The binder covered a helical face of a Toprim domain-containing protein from a Candidatus Bathyarchaeota archaeon, a surface where acidic side chains lay beside a small hydrophobic patch. All structures and outcomes here were computed rather than measured, so every effect on binding is a prediction.

Target sequence: MSDSLQRKIDEIEQLLDNLILETQRGIPIIVEGPRDVLSLKKLQVRGDFFLAKTQGKSFLNVLKEIESSGKDEVILLLDFDKRGKDMTTYLKKNLENRRIRANIIFWKKLLGLIGRDVKDIEGLATYIQTLHKKLGKNVLCQIY

Starting binder, 70 residues: NPLSDEQARGIRRSFMHIIAKYGLENLSLATLQEMARQLEDYEERATTEAGRARLDRVRKYIVLEISARQ

The predicted pose of the binder on its target:
């Protein structure tokens, strides 16, 4: 009986639905790098992305880029390891000091649901495919 | 015509696919209204609260977009 696996998948899909819908409202997402963006696009999460790790740039550059966008809210989806947690704390504090709401709800929920198994957003799409295979589902029916 | 949980998940995925592919802002008012009507009908047929909640969540975002245009 795969009731707990199905419930985990249901919670992940609900979270991804909400994320997709928030990006449809124009709320941008901060990720670490381009491979994270590719992973989210495979999961149908499309919209504006900011990259926290850019070669040769400080976090101040990302903060200025976000301020210049005119957005008053951003979603943080960084790595789930120690460095990613520290980066999330740093960016949340600095964004809120600049009166930009730093939404970490998706990050916290993903960390709790899958943080033991997945260390970054880059691996998220593949991980979800693996869960669906464990349920015996067809890959073509796994839009998430 | 009751809906199982699996059917409700499939219906949710189909509507979310449309929204993600085209964008709510790019769907006509008539299309949004029909999508909302269809979701309301599916919600009435859902056999579990979880199934209804999945569909209701999507419908609420569609209704918000409709309201924003009026």
């Amino acid at each position: 009986m795969s009731d707990s696996l199905q419930r985990k998948i249901d919670e992940i899909e609900q979270l991804l639905d909400n994320l997709i819908l928030e990006t449809q409202r124009g709320i941008p997402i901060i990720v670490e790098g381009p491979r994270d963006v590719l992973s989210l696009k495979k999961l149908q999460v499309r919209g504006d992305f900011f990259l926290a790790k850019t070669q040769g740039k400080s976090f101040l550059n990302v903060l200025k880029e976000i301020e210049s966008s005119g957005k008053d809210e951003v979603i943080l989806l960084l790595d789930f390891d120690k460095r990613g947690k520290d980066m999330t704390t740093y960016l949340k504090k600095n964004l809120e000091n600049r009166r930009i709401r730093a939404n970490i709800i998706f990050w916290k929920k993903l960390l709790g649901l899958i943080g033991r198994d997945v260390k970054d957003i880059e691996g998220l799409a593949t991980y979800i495919q693996t869960l669906h295979k464990k349920l015996g589902k067809n890959v073509l029916c796994q839009i998430y | 015509n009751p809906l199982s949980d699996e059917q409700a998940r499939g219906i949710r995925r189909s509507f979310m696919h449309i929204i993600a592919k085209y964008g709510l802002e790019n769907l006509s008012l008539a299309t949004l209204q029909e999508m909302a009507r269809q979701l309301e009908d599916y919600e009435e047929r859902a056999t579990t609260e979880a199934g209804r909640a999945r569909l209701d969540r999507v419908r609420k975002y569609i209704v918000l977009e409709i309201s924003a245009r009026q």

At the start, the binder's Arg9, Arg12, Arg13 and Arg54 formed salt bridges along the target's Asp10, Glu13 and Asp17, while binder Met16, Ile19 and Tyr61 gathered around target Leu21. Each mutant was compared with the parent sequence, the best design up to that point.

## Mutant 1: position 10

Changing glycine 10 to asparagine was predicted to be beneficial, and the edit was kept. Neither residue made lasting contact with the target, although binder Ala20 newly touched target Gln44. Replacing a flexible glycine may have steadied the binder's first helix.

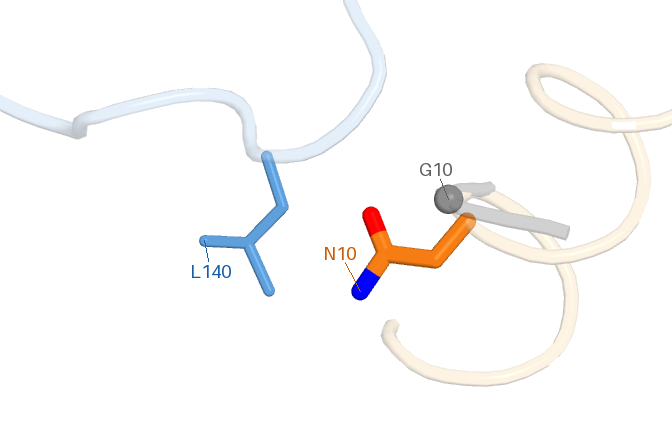
Glycine 10 to asparagine near target Leu140, with the old side chain gray, the new one orange and target residues blue. Each close-up shows one of several predicted models, with close polar atoms joined by dashes; the text counts only contacts that most of the models share.

## Mutant 2: positions 9 and 17

Arginine 9 to glycine with histidine 17 to glycine was expected to hurt. Binder Arg9 had touched target Gln6 and paired with Asp10, whereas binder His17 had no stable partner. The mutant could not be placed reliably, perhaps for want of that salt bridge.

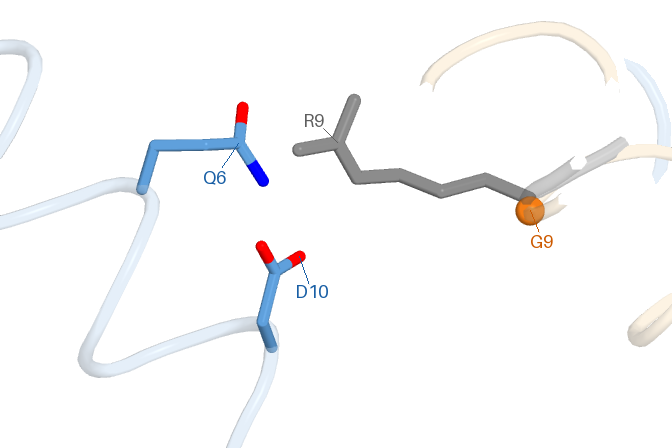
Arginine 9 to glycine by target Gln6 and Asp10, overlaid on the parent's pose.

## Mutant 3: position 13

Arginine 13 to phenylalanine was predicted to be strongly deleterious. The arginine had formed a salt bridge with target Glu13 and rested against Val139 and Ile143. An uncharged ring cannot replace that bridge, and no dependable binding arrangement emerged.

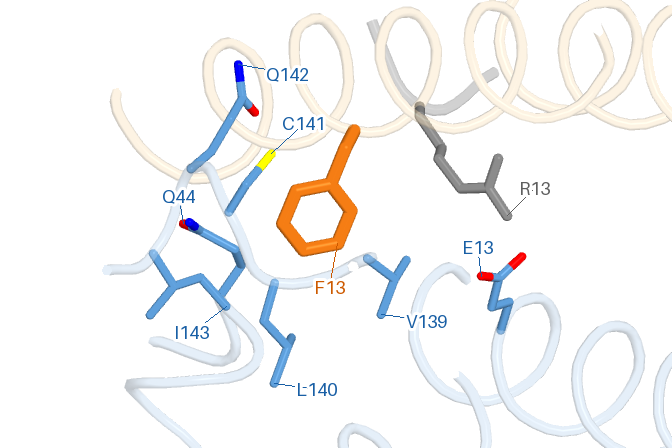
Arginine 13 to phenylalanine among target Glu13, Gln44, Val139 and Ile143.

## Mutant 4: positions 13 and 17

Together, arginine 13 to phenylalanine and histidine 17 to glycine were expected to help, and both were carried forward. The binder shifted, setting its Phe13 against target Leu43 and Gln44, with its Gly17 grazing Gln44. Binder Arg54 and Arg57 gained salt bridges to target Glu13 and Asp17, respectively, while binder Arg9 lost its bridge to target Asp10 and Arg12 its bridge to Glu13.

Only the glycine separated this mutant from the previous one. Removing the histidine probably made room for a position that suited the ring, a reminder that an edit's value depends on its neighbors.

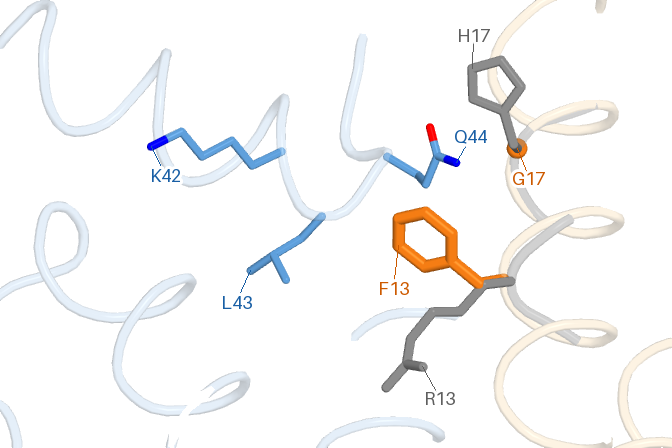
Arginine 13 to phenylalanine and histidine 17 to glycine by target Leu43 and Gln44, with the parent overlaid on the mutant's pose.

## Mutant 5: positions 12 and 13

Arginine 12 to tyrosine plus phenylalanine 13 to glutamate was expected to hurt badly, and the mutant's placement was uncertain. The edits removed binder Arg12's salt bridge to target Asp17 and the ring lying against target Leu43. Adding negative charge near an acidic surface may have compounded the losses.

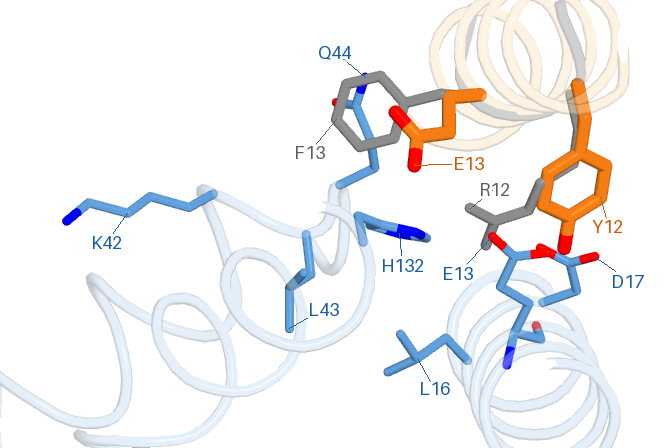
Arginine 12 to tyrosine and phenylalanine 13 to glutamate near target Glu13, Asp17 and Leu43, overlaid on the parent's pose.

## Mutant 6: position 20

Alanine 20 to phenylalanine was predicted to be deleterious. The alanine had only brushed target Ile20, Gln44 and Arg46. The binder now sat differently, with the ring against target Leu43, Ile128 and His132, suggesting that it was too bulky for the original site.

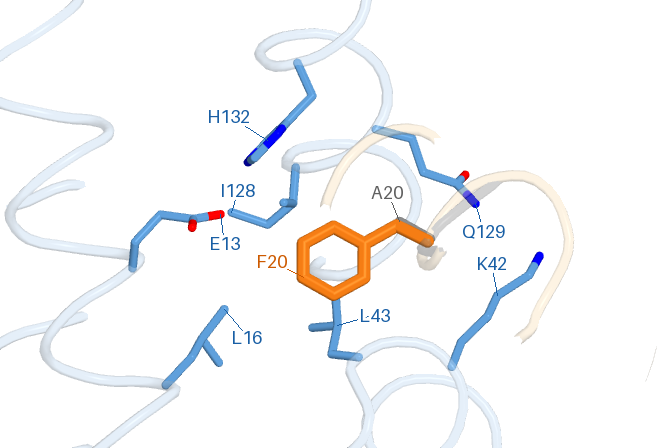
Alanine 20 to phenylalanine by target Leu43, Ile128 and His132, with the parent overlaid on the mutant's pose.

## Mutant 7: positions 20 and 61

Alanine 20 to serine with tyrosine 61 to phenylalanine was expected to help greatly, and this mutant became the parent sequence. The serine's small polar side chain suited the target's loop, hydrogen-bonding to Arg46 and the backbone of Gln44. Binder Phe13 and Gly17 added backbone hydrogen bonds to target Gln44 and Arg46, respectively.

On the binder's third helix, Phe61 stayed against target Asp17 and Leu21 but lost the tyrosine's hydrogen bond to Asn18. The new loop bonds offered a plausible explanation, though neither edit was tested alone.

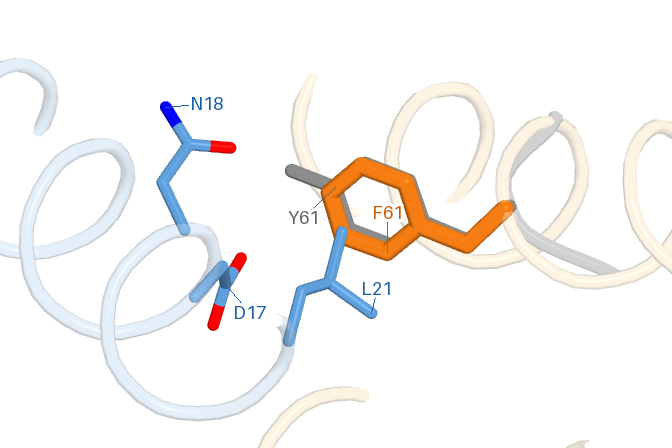
Tyrosine 61 to phenylalanine beside target Asp17, Asn18 and Leu21.

## Mutant 8: positions 50 and 61

The pairing of alanine 50 to leucine and phenylalanine 61 to arginine was predicted to be highly deleterious. Binder Ala50 had skimmed target Gln6 and Asp10, and binder Phe61 had covered target Leu21. No trustworthy placement was found, possibly because of crowding at the first site or charge beside a hydrophobic residue at the second.

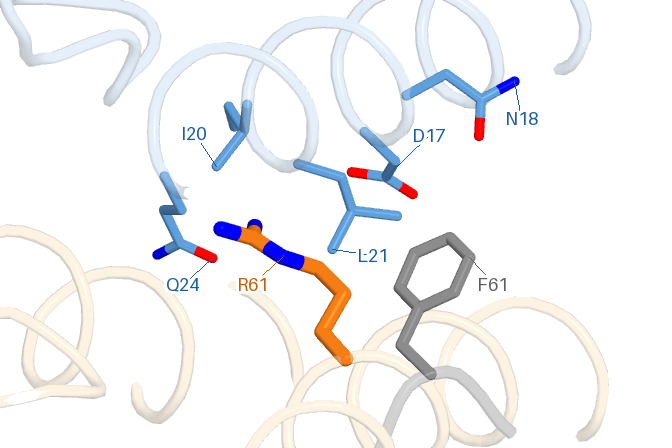
Phenylalanine 61 to arginine near target Asp17, Ile20 and Leu21.

## Mutant 9: positions 13 and 16

Phenylalanine 13 to arginine and methionine 16 to isoleucine were together expected to hurt severely. Binder Ile16 kept the methionine's contacts with target Asp17 and Ile20, but the restored arginine left target Leu43 and Gln44 for Glu13 and a salt bridge with Asp17. The binder shifted and its Gly17 lost the bond to target Arg46. New salt bridges apparently could not make up for releasing the loop.

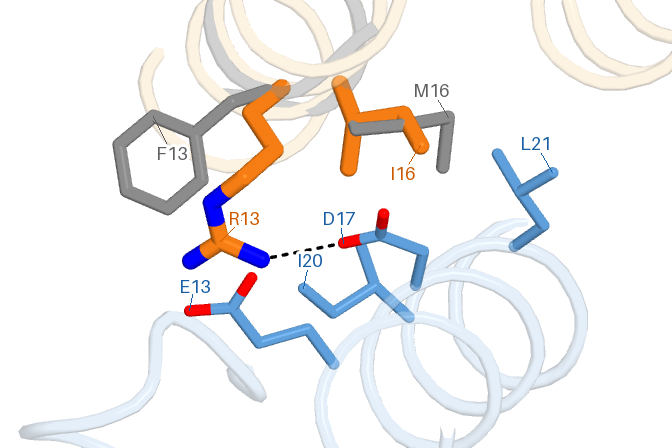
Phenylalanine 13 to arginine and methionine 16 to isoleucine by target Glu13, Asp17 and Ile20, with the parent overlaid on the mutant's pose.

## Mutant 10: positions 20 and 57

Serine 20 to glutamine with arginine 57 to leucine was predicted to be very deleterious. Gone were the serine's bonds to target Gln44 and Arg46 and the arginine's bridge to target Asp17. The binder settled elsewhere, its Gln20 against target Ile104 and Ile105 and its Leu57 against target Asn18, Glu22 and Phe106. Either lost anchor could have been responsible.

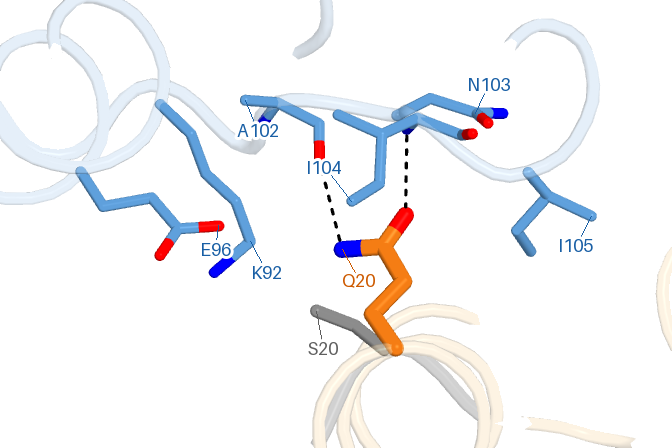
Serine 20 to glutamine by target Ala102, Ile104 and Ile105, with the parent overlaid on the mutant's pose.

## Mutant 11: positions 54 and 64

Arginine 54 to isoleucine plus leucine 64 to lysine was predicted to be beneficial, and both edits joined the parent sequence. Binder Ile54 only grazed target Asp10, giving up the arginine's bridges to Asp10 and Glu13, while binder position 64 had no steady contact before or after. Binder Arg9 regained target Asp10 and Gln6, and binder Asp5 hydrogen-bonded to that glutamine. The two arginines may have competed for one aspartate, but the contacts did not fully explain the gain.

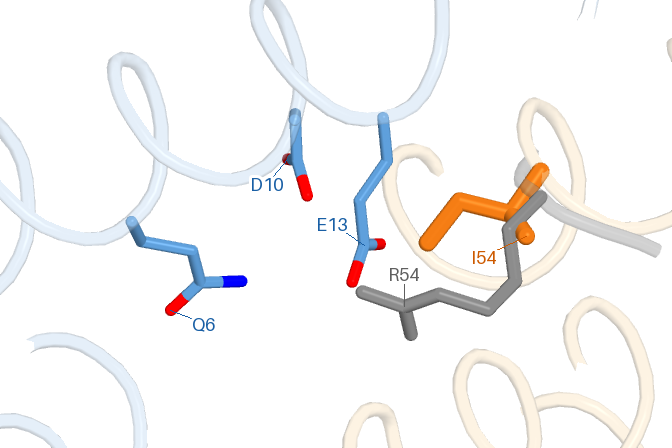
Arginine 54 to isoleucine near target Gln6, Asp10 and Glu13.

## Mutant 12: positions 57 and 61

A large deleterious effect was predicted for arginine 57 to phenylalanine with phenylalanine 61 to isoleucine. The edits took away a salt bridge to target Asp17 and the broad ring over target Asp17 and Leu21. The mutant had no reliable placement, so their separate costs remained unknown.

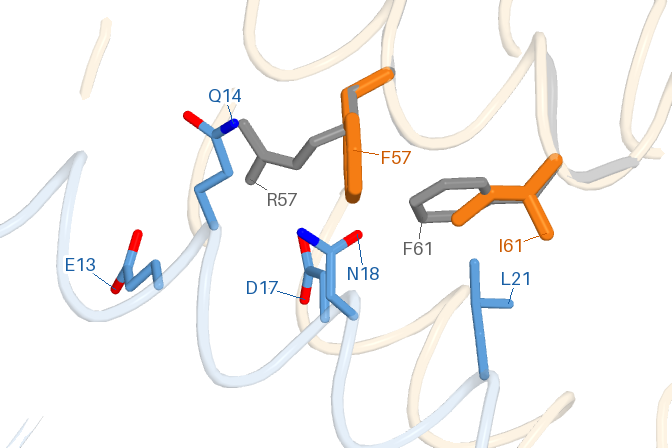
Arginine 57 to phenylalanine and phenylalanine 61 to isoleucine near target Gln14, Asp17 and Leu21, overlaid on the parent's pose.

## Mutant 13: positions 5 and 17

Aspartate 5 to asparagine with glycine 17 to alanine was expected to hurt. Binder Asn5 preserved the hydrogen bond to target Gln6. Binder Ala17, however, touched target Gln44 instead of bonding to Arg46, and binder Phe13 lost its Leu43 contact and backbone bond to Gln44. Even a methyl group may have pushed the target's loop away.

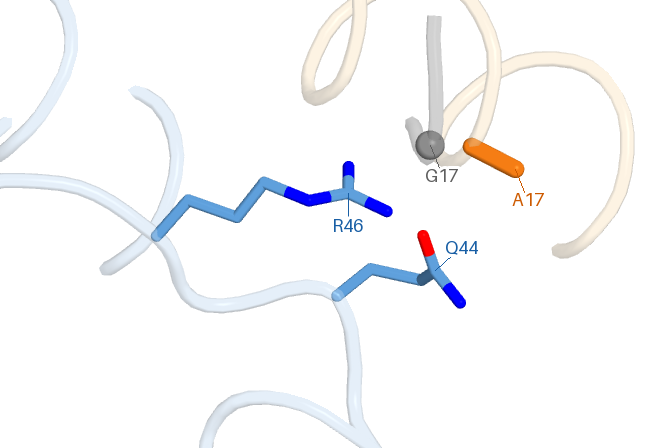
Glycine 17 to alanine beside target Gln44 and Arg46.

## Mutant 14: positions 13 and 14

Phenylalanine 13 to tyrosine plus serine 14 to alanine was predicted to be neutral and was not kept. The tyrosine held on to target Gln44, traded Leu43 for Leu140 and hydrogen-bonded to the backbone of Lys42. The alanine brushed target Ile143, where the serine had no regular contact.

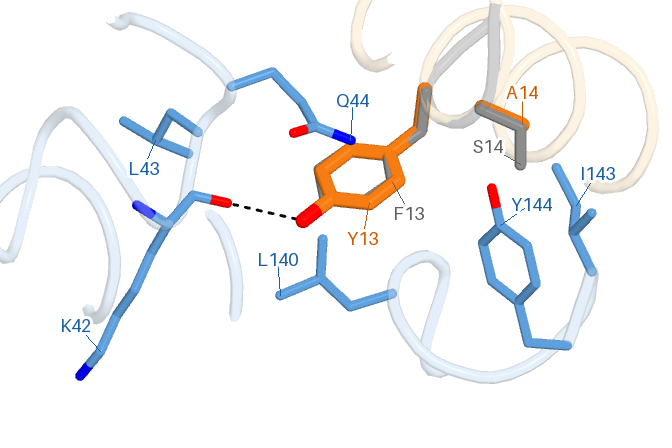
Phenylalanine 13 to tyrosine and serine 14 to alanine among target Lys42, Gln44, Leu140 and Ile143.

## Mutant 15: position 13

Phenylalanine 13 to tryptophan was expected neither to help nor to hurt, so the parent sequence stood. The larger ring kept the same contacts with target Leu43 and Gln44, although binder Gly17 lost its bond to target Arg46.

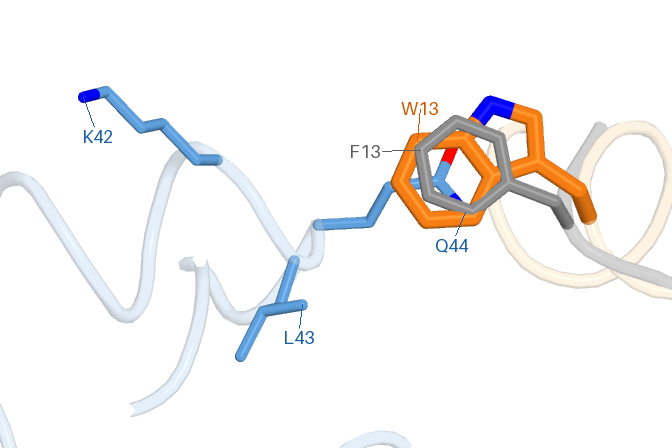
Phenylalanine 13 to tryptophan by target Lys42, Leu43 and Gln44.

## Mutant 16: position 17

On its own, glycine 17 to threonine was predicted to be deleterious. Like alanine, threonine touched target Gln44 at the expense of the Arg46 bond, and binder Phe13 again lost target Leu43 and its backbone bond to Gln44. The repeated pattern suggested too little room for a side chain.

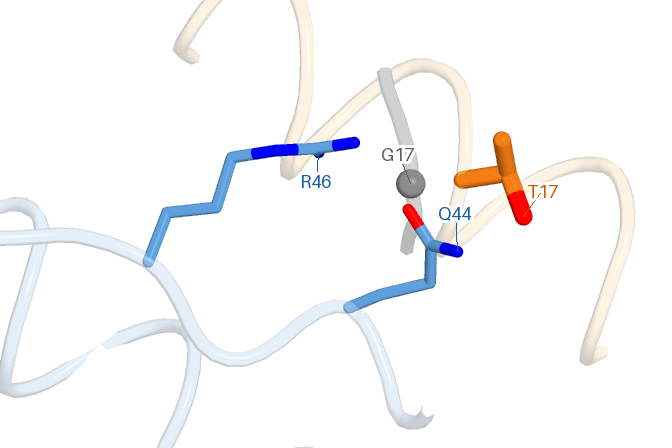
Glycine 17 to threonine beside target Gln44 and Arg46.

## Mutant 17: position 13

The single edit phenylalanine 13 to tyrosine was predicted to be neutral and was set aside. The ring retained target Leu43 and Gln44 and added a hydrogen bond to the Lys42 backbone, while binder Arg9 slipped off target Gln6. A new bond may gain little when it replaces bonds to water.

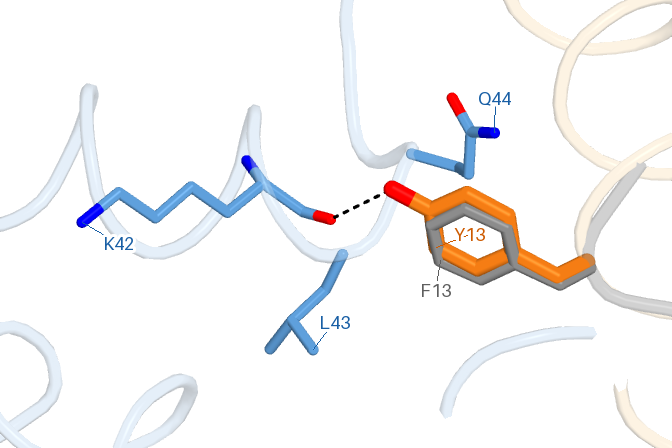
Phenylalanine 13 to tyrosine by target Lys42, Leu43 and Gln44.

## Mutant 18: positions 10 and 11

Asparagine 10 to valine with isoleucine 11 to tryptophan was expected to make little difference, leaving the parent sequence unchanged. The valine newly touched target Leu140, while the tryptophan, like the isoleucine, found no stable partner. Binder Glu6 reached target Lys137, Asn138 and Val139, but these peripheral contacts apparently added little.

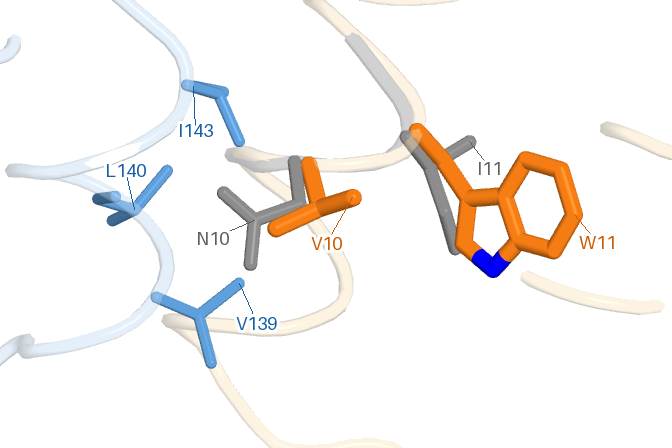
Asparagine 10 to valine and isoleucine 11 to tryptophan near target Val139, Leu140 and Ile143.

## What the predictions favored

The best design was mutant 11, carrying Asn10, Phe13, Gly17, Ser20, Ile54, Phe61 and Lys64. It had a confidently modeled interface and was predicted to bind far better than the starting binder.

Final sequence: NPLSDEQARNIRFSFMGIISKYGLENLSLATLQEMARQLEDYEERATTEAGRAILDRVRKFIVKEISARQ

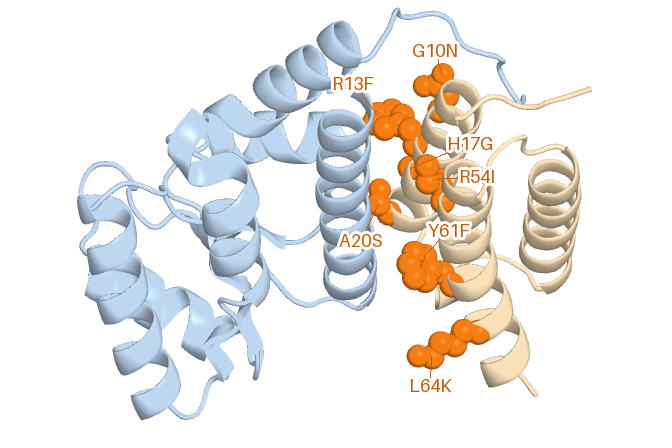
The final complex, with the target pale blue, the binder pale orange and side chains that differ from the start as orange spheres.

The predictions favored a close fit against the target's Leu43, Gln44 and Arg46. This called for an aromatic ring at binder position 13, where phenylalanine, tyrosine and tryptophan fared alike, together with glycine at 17 and a small hydrogen-bonding serine at 20.

Along the target's helix, the favored designs kept binder Arg9, Arg12 and Arg57 facing target Asp10, Glu13 and Asp17, and binder Met16 and Phe61 covering target Ile20 and Leu21. The evidence for these came from contacts and paired edits, and binder Arg54 was dispensable.

Once this arrangement had formed, the predictions argued against any side chain at binder position 17, bulk at 20, charge at 13, and paired edits that removed Arg57 or the ring at 61.